# Shaping a minibinder against a CheY-like receiver domain

Target, a CheY or CheY-like receiver domain from Pseudomonadota: MASPAKALNGLRILVVEDNFLAAEVIRVVLEDNGYTVVGPVGRVDDGVRLAEAEALDGAVLDVNLNGDRCFPIAETLRGRGVPFMFLTGYDSSSIPAELRDTQRLGKPILEQQLIDAIGDLLAG

Starting minibinder, 80 residues: QPPPRFTYEFFLRNGRRAFPFFDDEPELERYFLRNLLELFPGAESEEEFEALARVVIRVFMRLREAGSFRDAFLRFRRRR

Here is the predicted structure of the unmutated complex.
């Protein structure tokens, strides 16, 4: 009955994803597993605003947000000590060297893979 | 493994029969299918497709309970 990813206290996870259905998939999976979702939002500026203002335990960031990169959001979170992971698509994307050690999860987003990845992220 | 195109068509047929979400809403069906296509290019097996399809159906049921798929989409996209 150990469920370290099950958070009855509603650990708060920022979700930034510009595809509406993908964002809702992430939200539903996280909520069904006991997390509180901040967002989802689809734009870099909205993501930075939430990363600056909200109490967060972690974040899930799509690298490509309507042609913009999520990296300003990642930098904000890093400055606050909030762990985060990247979602990567089939399109190649370049991740700056200073962020290369960031946990990554490939699309398509499968429920168990997401839950395992967020558990690993928060445990670290 | 080959791309799961037949699995995608399986979802359309079986999801619509079990969950007739779009009977009178062809605009929403097209929008849903377009968004779904953005998810599926990565599915490399029938098992991955079925796992994703199950989550997508849960999402749709939650959006129906919250009001409408259209209203949820518009709220999400209002951040221009």

The site centres on a target helix bearing hydrophobic F20, L21, V25 and V28 and acidic E24, E31 and D32. N19, P108, L110 and E111 lie nearby. The binder faces it mainly with helices 3, 4 and 5.

All structures and binding outcomes here come from computation, and none has been measured. Each candidate is built from, and compared with, the baseline, meaning the best design so far. Substitutions are always in the binder.

## Candidate 1

With V to I at position 55, V to K at 59 and L to F at 63, predicted affinity falls sharply, and no reliable pose emerges. These helix 4 positions normally cover target F20, E24, V25 and V28. A charged lysine may suit the valines poorly, but no substitution is tested alone.

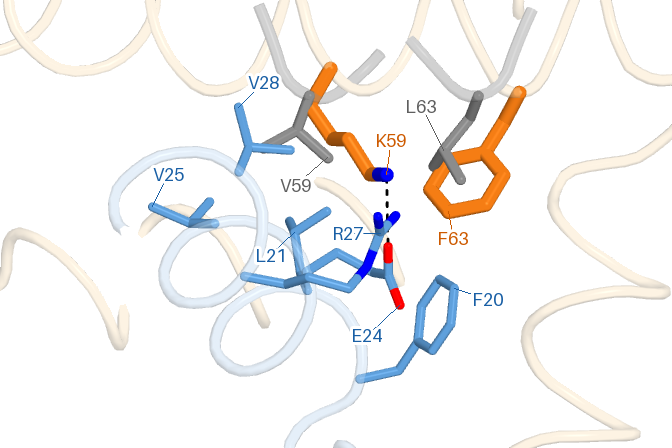
V to K at 59 and L to F at 63 near target F20, E24, V25 and V28, with old side chains gray, new ones orange and target residues blue. Here and below, any dashes link polar atoms that lie close in one sampled model; the text counts only contacts that most of the models share.

## Candidate 2

Carrying E to L at position 38, L to V at 39, L to I at 63 and F to Y at 73, the binder forms a predicted interaction that roughly matches the baseline's. Binder V39 still packs against target L21 and A22, and binder Y73 against target F20. Position 38 loses its hydrogen bond to target N19, and position 63 only grazes the target. The baseline stays.

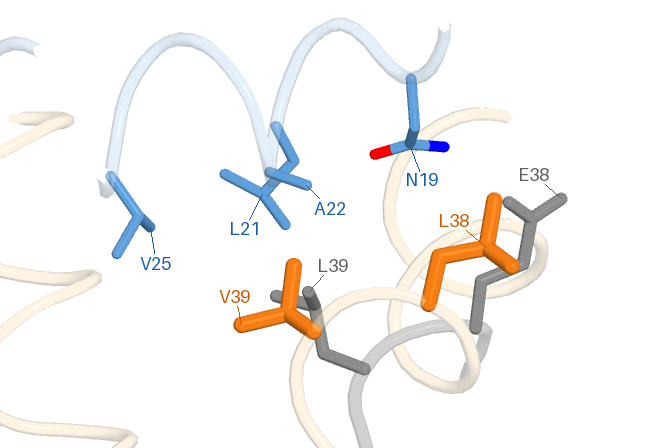
L to V at 39 and E to L at 38 beside target N19, L21 and A22.

## Candidate 3

With A to T at position 43, F to H at 76 and R to E at 80, the binder's modelled hold is essentially unchanged. Binder F76 spanned target D18, F20, A23, P40 and V41, whereas histidine just brushes F20. Position 80 loses its hydrogen bond to target R43. These contacts appear dispensable, but nothing is adopted.

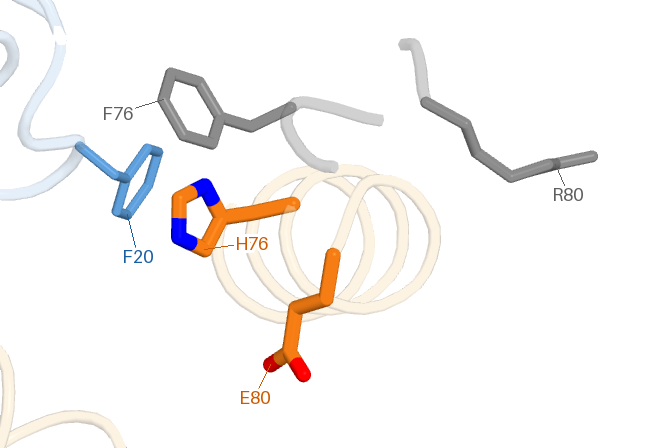
F to H at 76 and R to E at 80 with target F20, the old binder overlaid on the new pose.

## Candidate 4

For R to Q at positions 58 and 62 with F to D at 76, predicted affinity drops steeply, leaving the pose uncertain. Binder R58 formed salt bridges with target D32 and E111, and binder R62 with target E31 and D32. Neutral glutamine cannot pair charges, and the new aspartate may also be repelled by target D18.

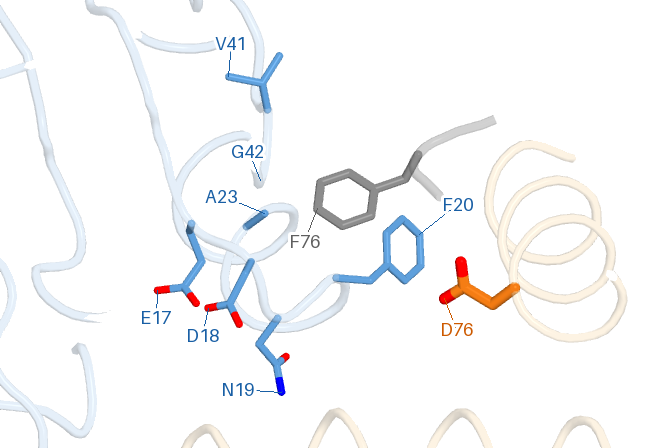
F to D at 76 near target D18, F20 and V41, the variant overlaid on the earlier pose.

## Candidate 5

Carrying L to W at position 52, R to V at 58, R to Y at 62 and R to D at 80, the binder forms a far weaker predicted interaction, with no dependable placement. Both arginines facing the target's acidic patch are gone again, suggesting that their charge matters, although the other substitutions may contribute.

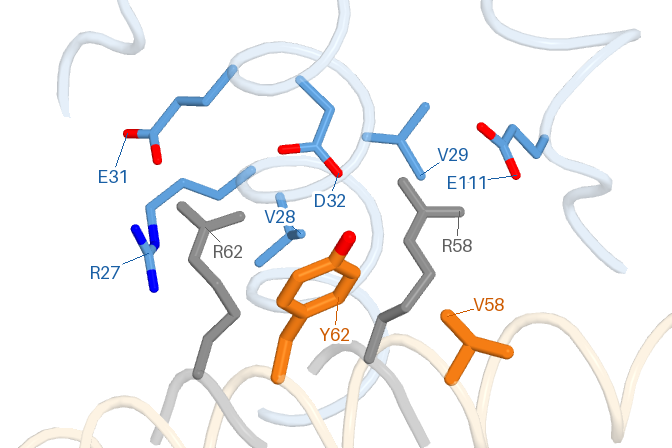
R to Y at 62 and R to V at 58 facing target E31, D32 and E111.

## Candidate 6

With D to E at position 24, L to V at 39, L to W at 63 and F to L at 76, the modelled hold is stronger. Binder L63 packed against target F20 alone; tryptophan also packs against target E24 and hydrogen-bonds to it. An indole offers both a broad face and an NH donor, a plausible source of the gain, though it is not isolated.

Binder V39 retains target L21 and A22, binder L76 keeps only target F20, and position 24 makes no lasting contact. All four substitutions enter the baseline.

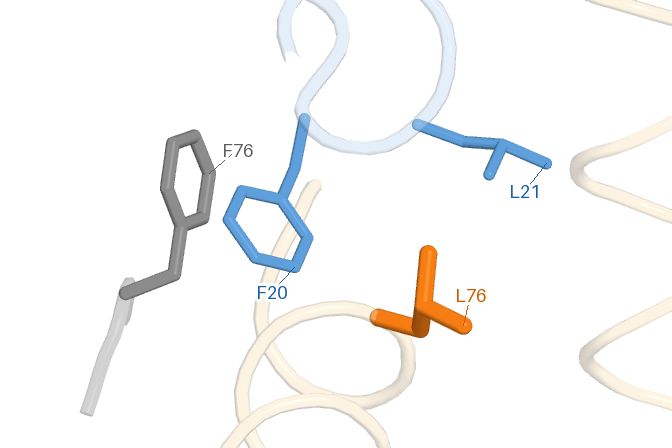
F to L at 76 beside target F20 and L21, the old binder overlaid on the new pose.

## Candidate 7

For V to W at position 59 and R to V at 79, predicted affinity decreases greatly, and the pose is unresolved. Binder V59 fits against target E24, V25 and V28, where tryptophan probably lacks room. Binder R79 lay against target N19 and F20, which a short valine may not reach.

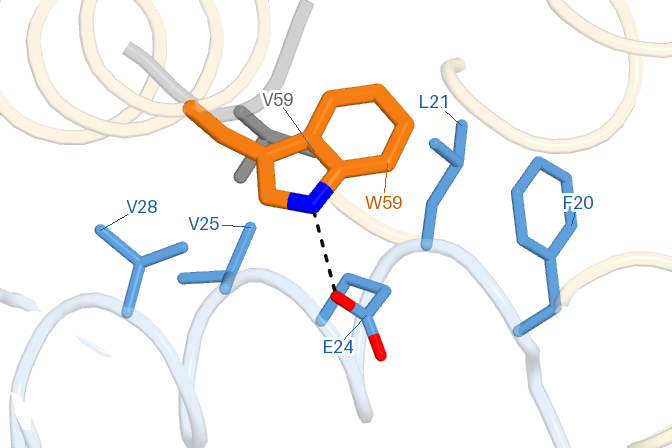
V to W at 59 among target E24, V25 and V28.

## Candidate 8

Carrying E to Q at position 44, L to H at 52, F to N at 60 and R to I at 75, the binder forms a much weaker predicted interaction and finds no convincing pose. Binder L52 packed against target P108 and L110, binder F60 grazed target L21, and binder R75 met target F20. Polar replacements at 52 and 60 may disturb hydrophobic packing, including the binder's own.

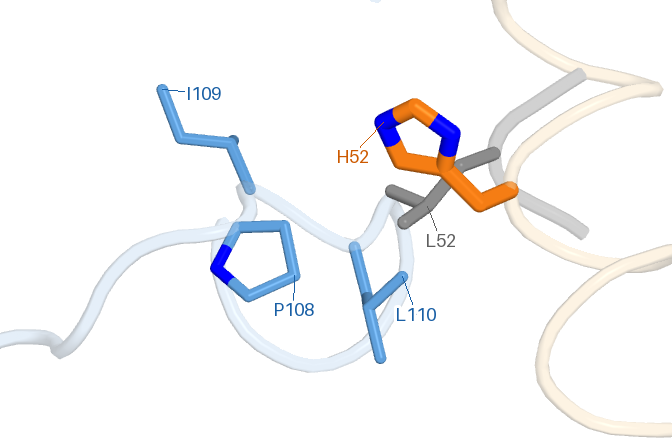
L to H at 52 beside target P108, I109 and L110.

## Candidate 9

With E to Q at position 38 and R to I at 62, the modelled hold is far weaker and the placement unreliable. Candidate 2 tolerated losing the hydrogen bond from position 38, so the likelier cause is removing binder R62's salt bridges to target E31 and D32.

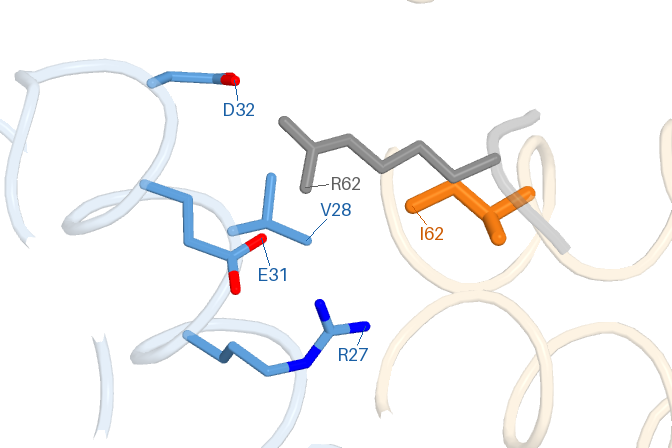
R to I at 62 near target V28, E31 and D32, the variant overlaid on the earlier pose.

## Candidate 10

For V to A at position 56 and L to G at 76, predicted affinity decreases, without a trustworthy pose. Binder V56 covered target L21, and binder L76 covered target F20. Both substitutions remove hydrophobic surface, and glycine may also loosen helix 5.

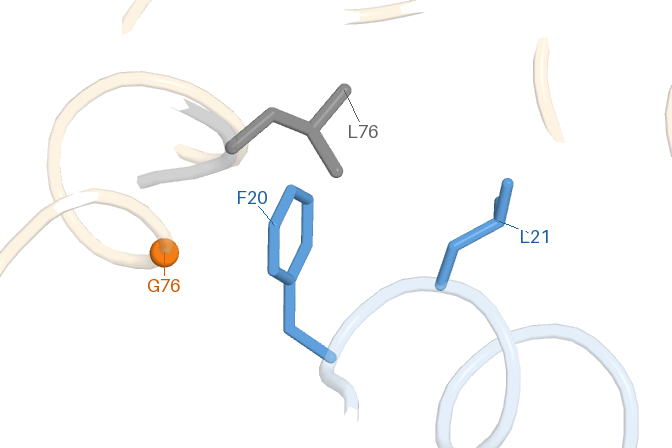
L to G at 76 beside target F20 and L21.

## Candidate 11

Carrying E to D at position 44, L to A at 52 and V to A at 55, the binder forms a far weaker predicted interaction, with no settled pose. Binder L52 rested on target P108 and L110, and binder V55 on target V25 and V29. Alanines probably leave this surface underfilled. Position 44 only skimmed target Y90.

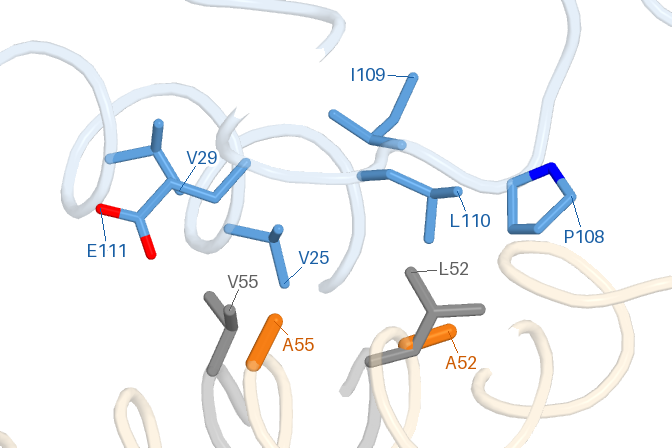
L to A at 52 and V to A at 55 near target V25, V29, P108 and L110.

## Candidate 12

With N to L at position 35 and L to E at 74, the modelled hold is stronger. In helix 3, asparagine hardly reached target N19 and L21, whereas leucine packs against L21, a natural hydrophobic pairing. Binder F40 also gains contact with target V25 and P108. Position 74 stays off the interface, so its contribution is unclear. Both substitutions are kept.

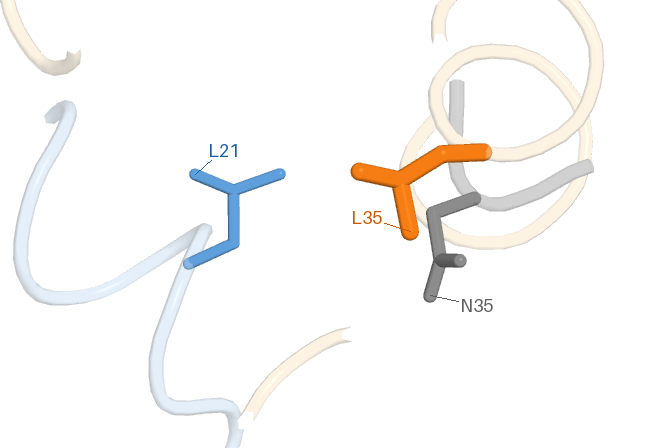
N to L at 35 beside target L21, the old binder overlaid on the new pose.

## Candidate 13

For W to Y at position 63 and R to G at 75, predicted affinity falls heavily, and no clear pose remains. Tyrosine may not reproduce the tryptophan's fit against target F20 and E24 or its hydrogen bond. Glycine also removes the side chain that met target F20 from position 75.

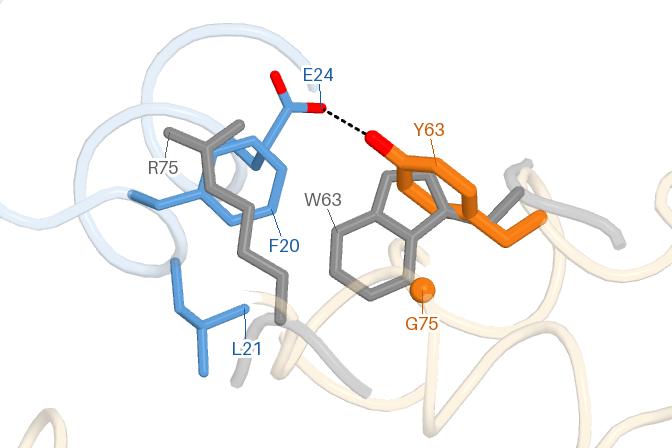
W to Y at 63 and R to G at 75 near target F20, L21 and E24.

## Candidate 14

Carrying Q to N at position 1, L to V at 37 and R to G at 75, the binder forms a much weaker predicted interaction. Position 75 loses target F20, while positions 1 and 37 make no steady contact before or after. Valine might destabilize helix 3, which contacts alone would not reveal.

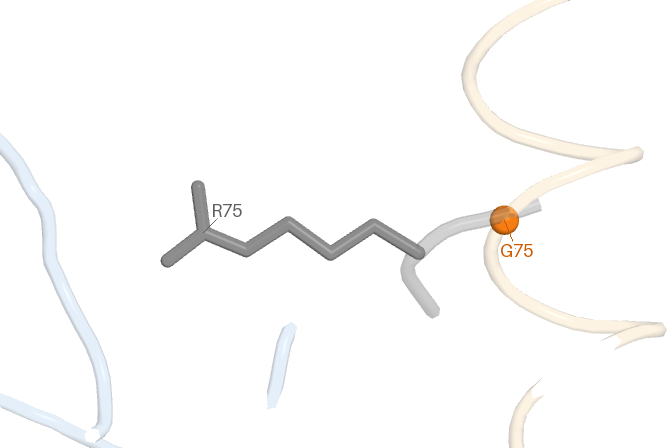
R to G at 75, the old binder overlaid on the new pose, with no target residue close enough to draw.

## Candidate 15

With Q to N at position 1, P to A at 41 and R to G at 75, the modelled hold is stronger. Binder A41 lightly touches target P108, and binder G75 grazes target F20. Binder L35 gains packing and a backbone hydrogen bond with target N19, and binder F32 packs against target L21, while binder F40 loses its contacts.

Candidate 14 shares the substitutions at 1 and 75, so the contrast points to positions 37 and 41. Because glycine at 75 is tolerated here, tyrosine at 63 becomes the likelier liability in candidate 13. All three substitutions join the baseline.

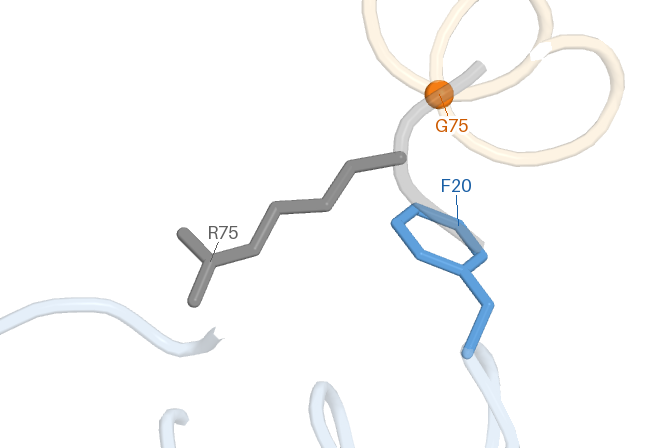
R to G at 75 near target F20, the old binder overlaid on the new pose.

## Candidate 16

For E to F at position 29, Y to A at 31 and S to T at 68, predicted affinity decreases. None of these positions touches the target steadily in either design, so the contacts do not explain the loss.

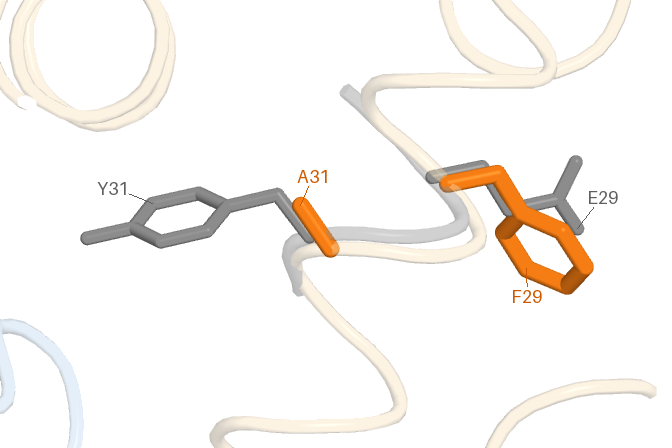
E to F at 29 and Y to A at 31, with no target residue close enough to draw.

## Candidate 17

Carrying L to F at position 36, E to F at 38, E to P at 48 and L to Y at 52, the binder forms a far weaker predicted interaction, its pose in doubt. The original residues met target L21, N19, L110 and P108. Aromatic rings may crowd these contacts, and proline may distort helix 4.

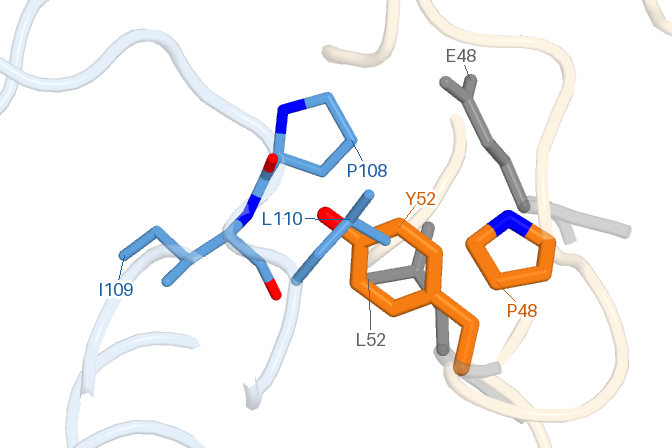
L to Y at 52 and E to P at 48 near target P108, I109 and L110.

## Candidate 18

With E to D at position 25, A to V at 43 and F to A at 73, the modelled hold is stronger. In the binder's loop, V43 packs against target P108, which alanine only brushed, plausibly thanks to its larger nonpolar surface. Positions 25 and 73 make no lasting contact. Binder R79 gains a hydrogen bond to the backbone of target D18, while binder L52 loses target P108 and L110. All three substitutions are kept, with the credit unresolved.

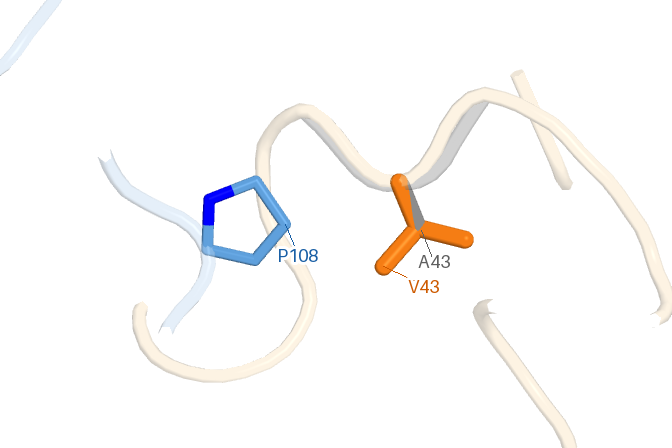
A to V at 43 beside target P108.

## The resulting design

Candidate 18 is the best overall, with a confidently modelled interface and predicted binding far stronger than at the start.

Final sequence: NPPPRFTYEFFLRNGRRAFPFFDEDPELERYFLRLLLEVFAGVESEEEFEALARVVIRVFMRWREAGSFRDAAEGLRRRR

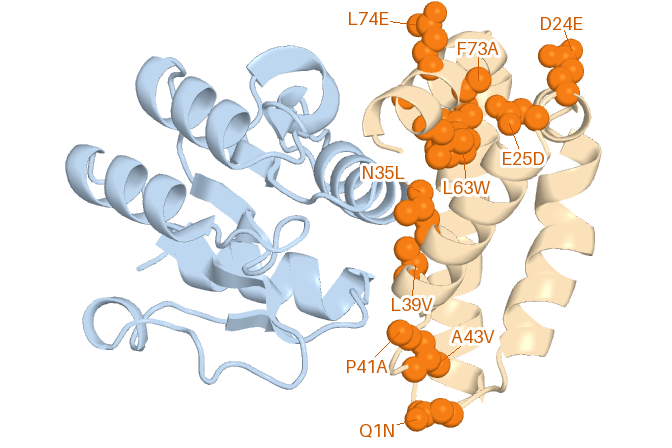
The final complex, with the target pale blue, the binder pale orange and side chains that differ from the start as orange spheres.

## What this target wants

The predictions favor hydrophobic cover for the target's central helix. Binder F32, L35, L36 and V39 surround target L21, compact valines at 55 and 59 meet target V25, and binder L76 rests on target F20. Tryptophan at 63 links target F20, L21 and E24 through packing and a hydrogen bond.

At the edges, they favor arginines at 58 and 62 opposite target E31, D32 and E111, and a nonpolar side chain at 43 against target P108. Binder E38 hydrogen-bonds to target N19, and binder R79 to the backbone of target E17 and D18.

They disfavor removing the charge at 62, placing bulky or charged residues at 59, and stripping side chains from the hydrophobic face. Every replacement of binder L52 also accompanied a predicted loss. Since substitutions always came in groups, these preferences remain inferences.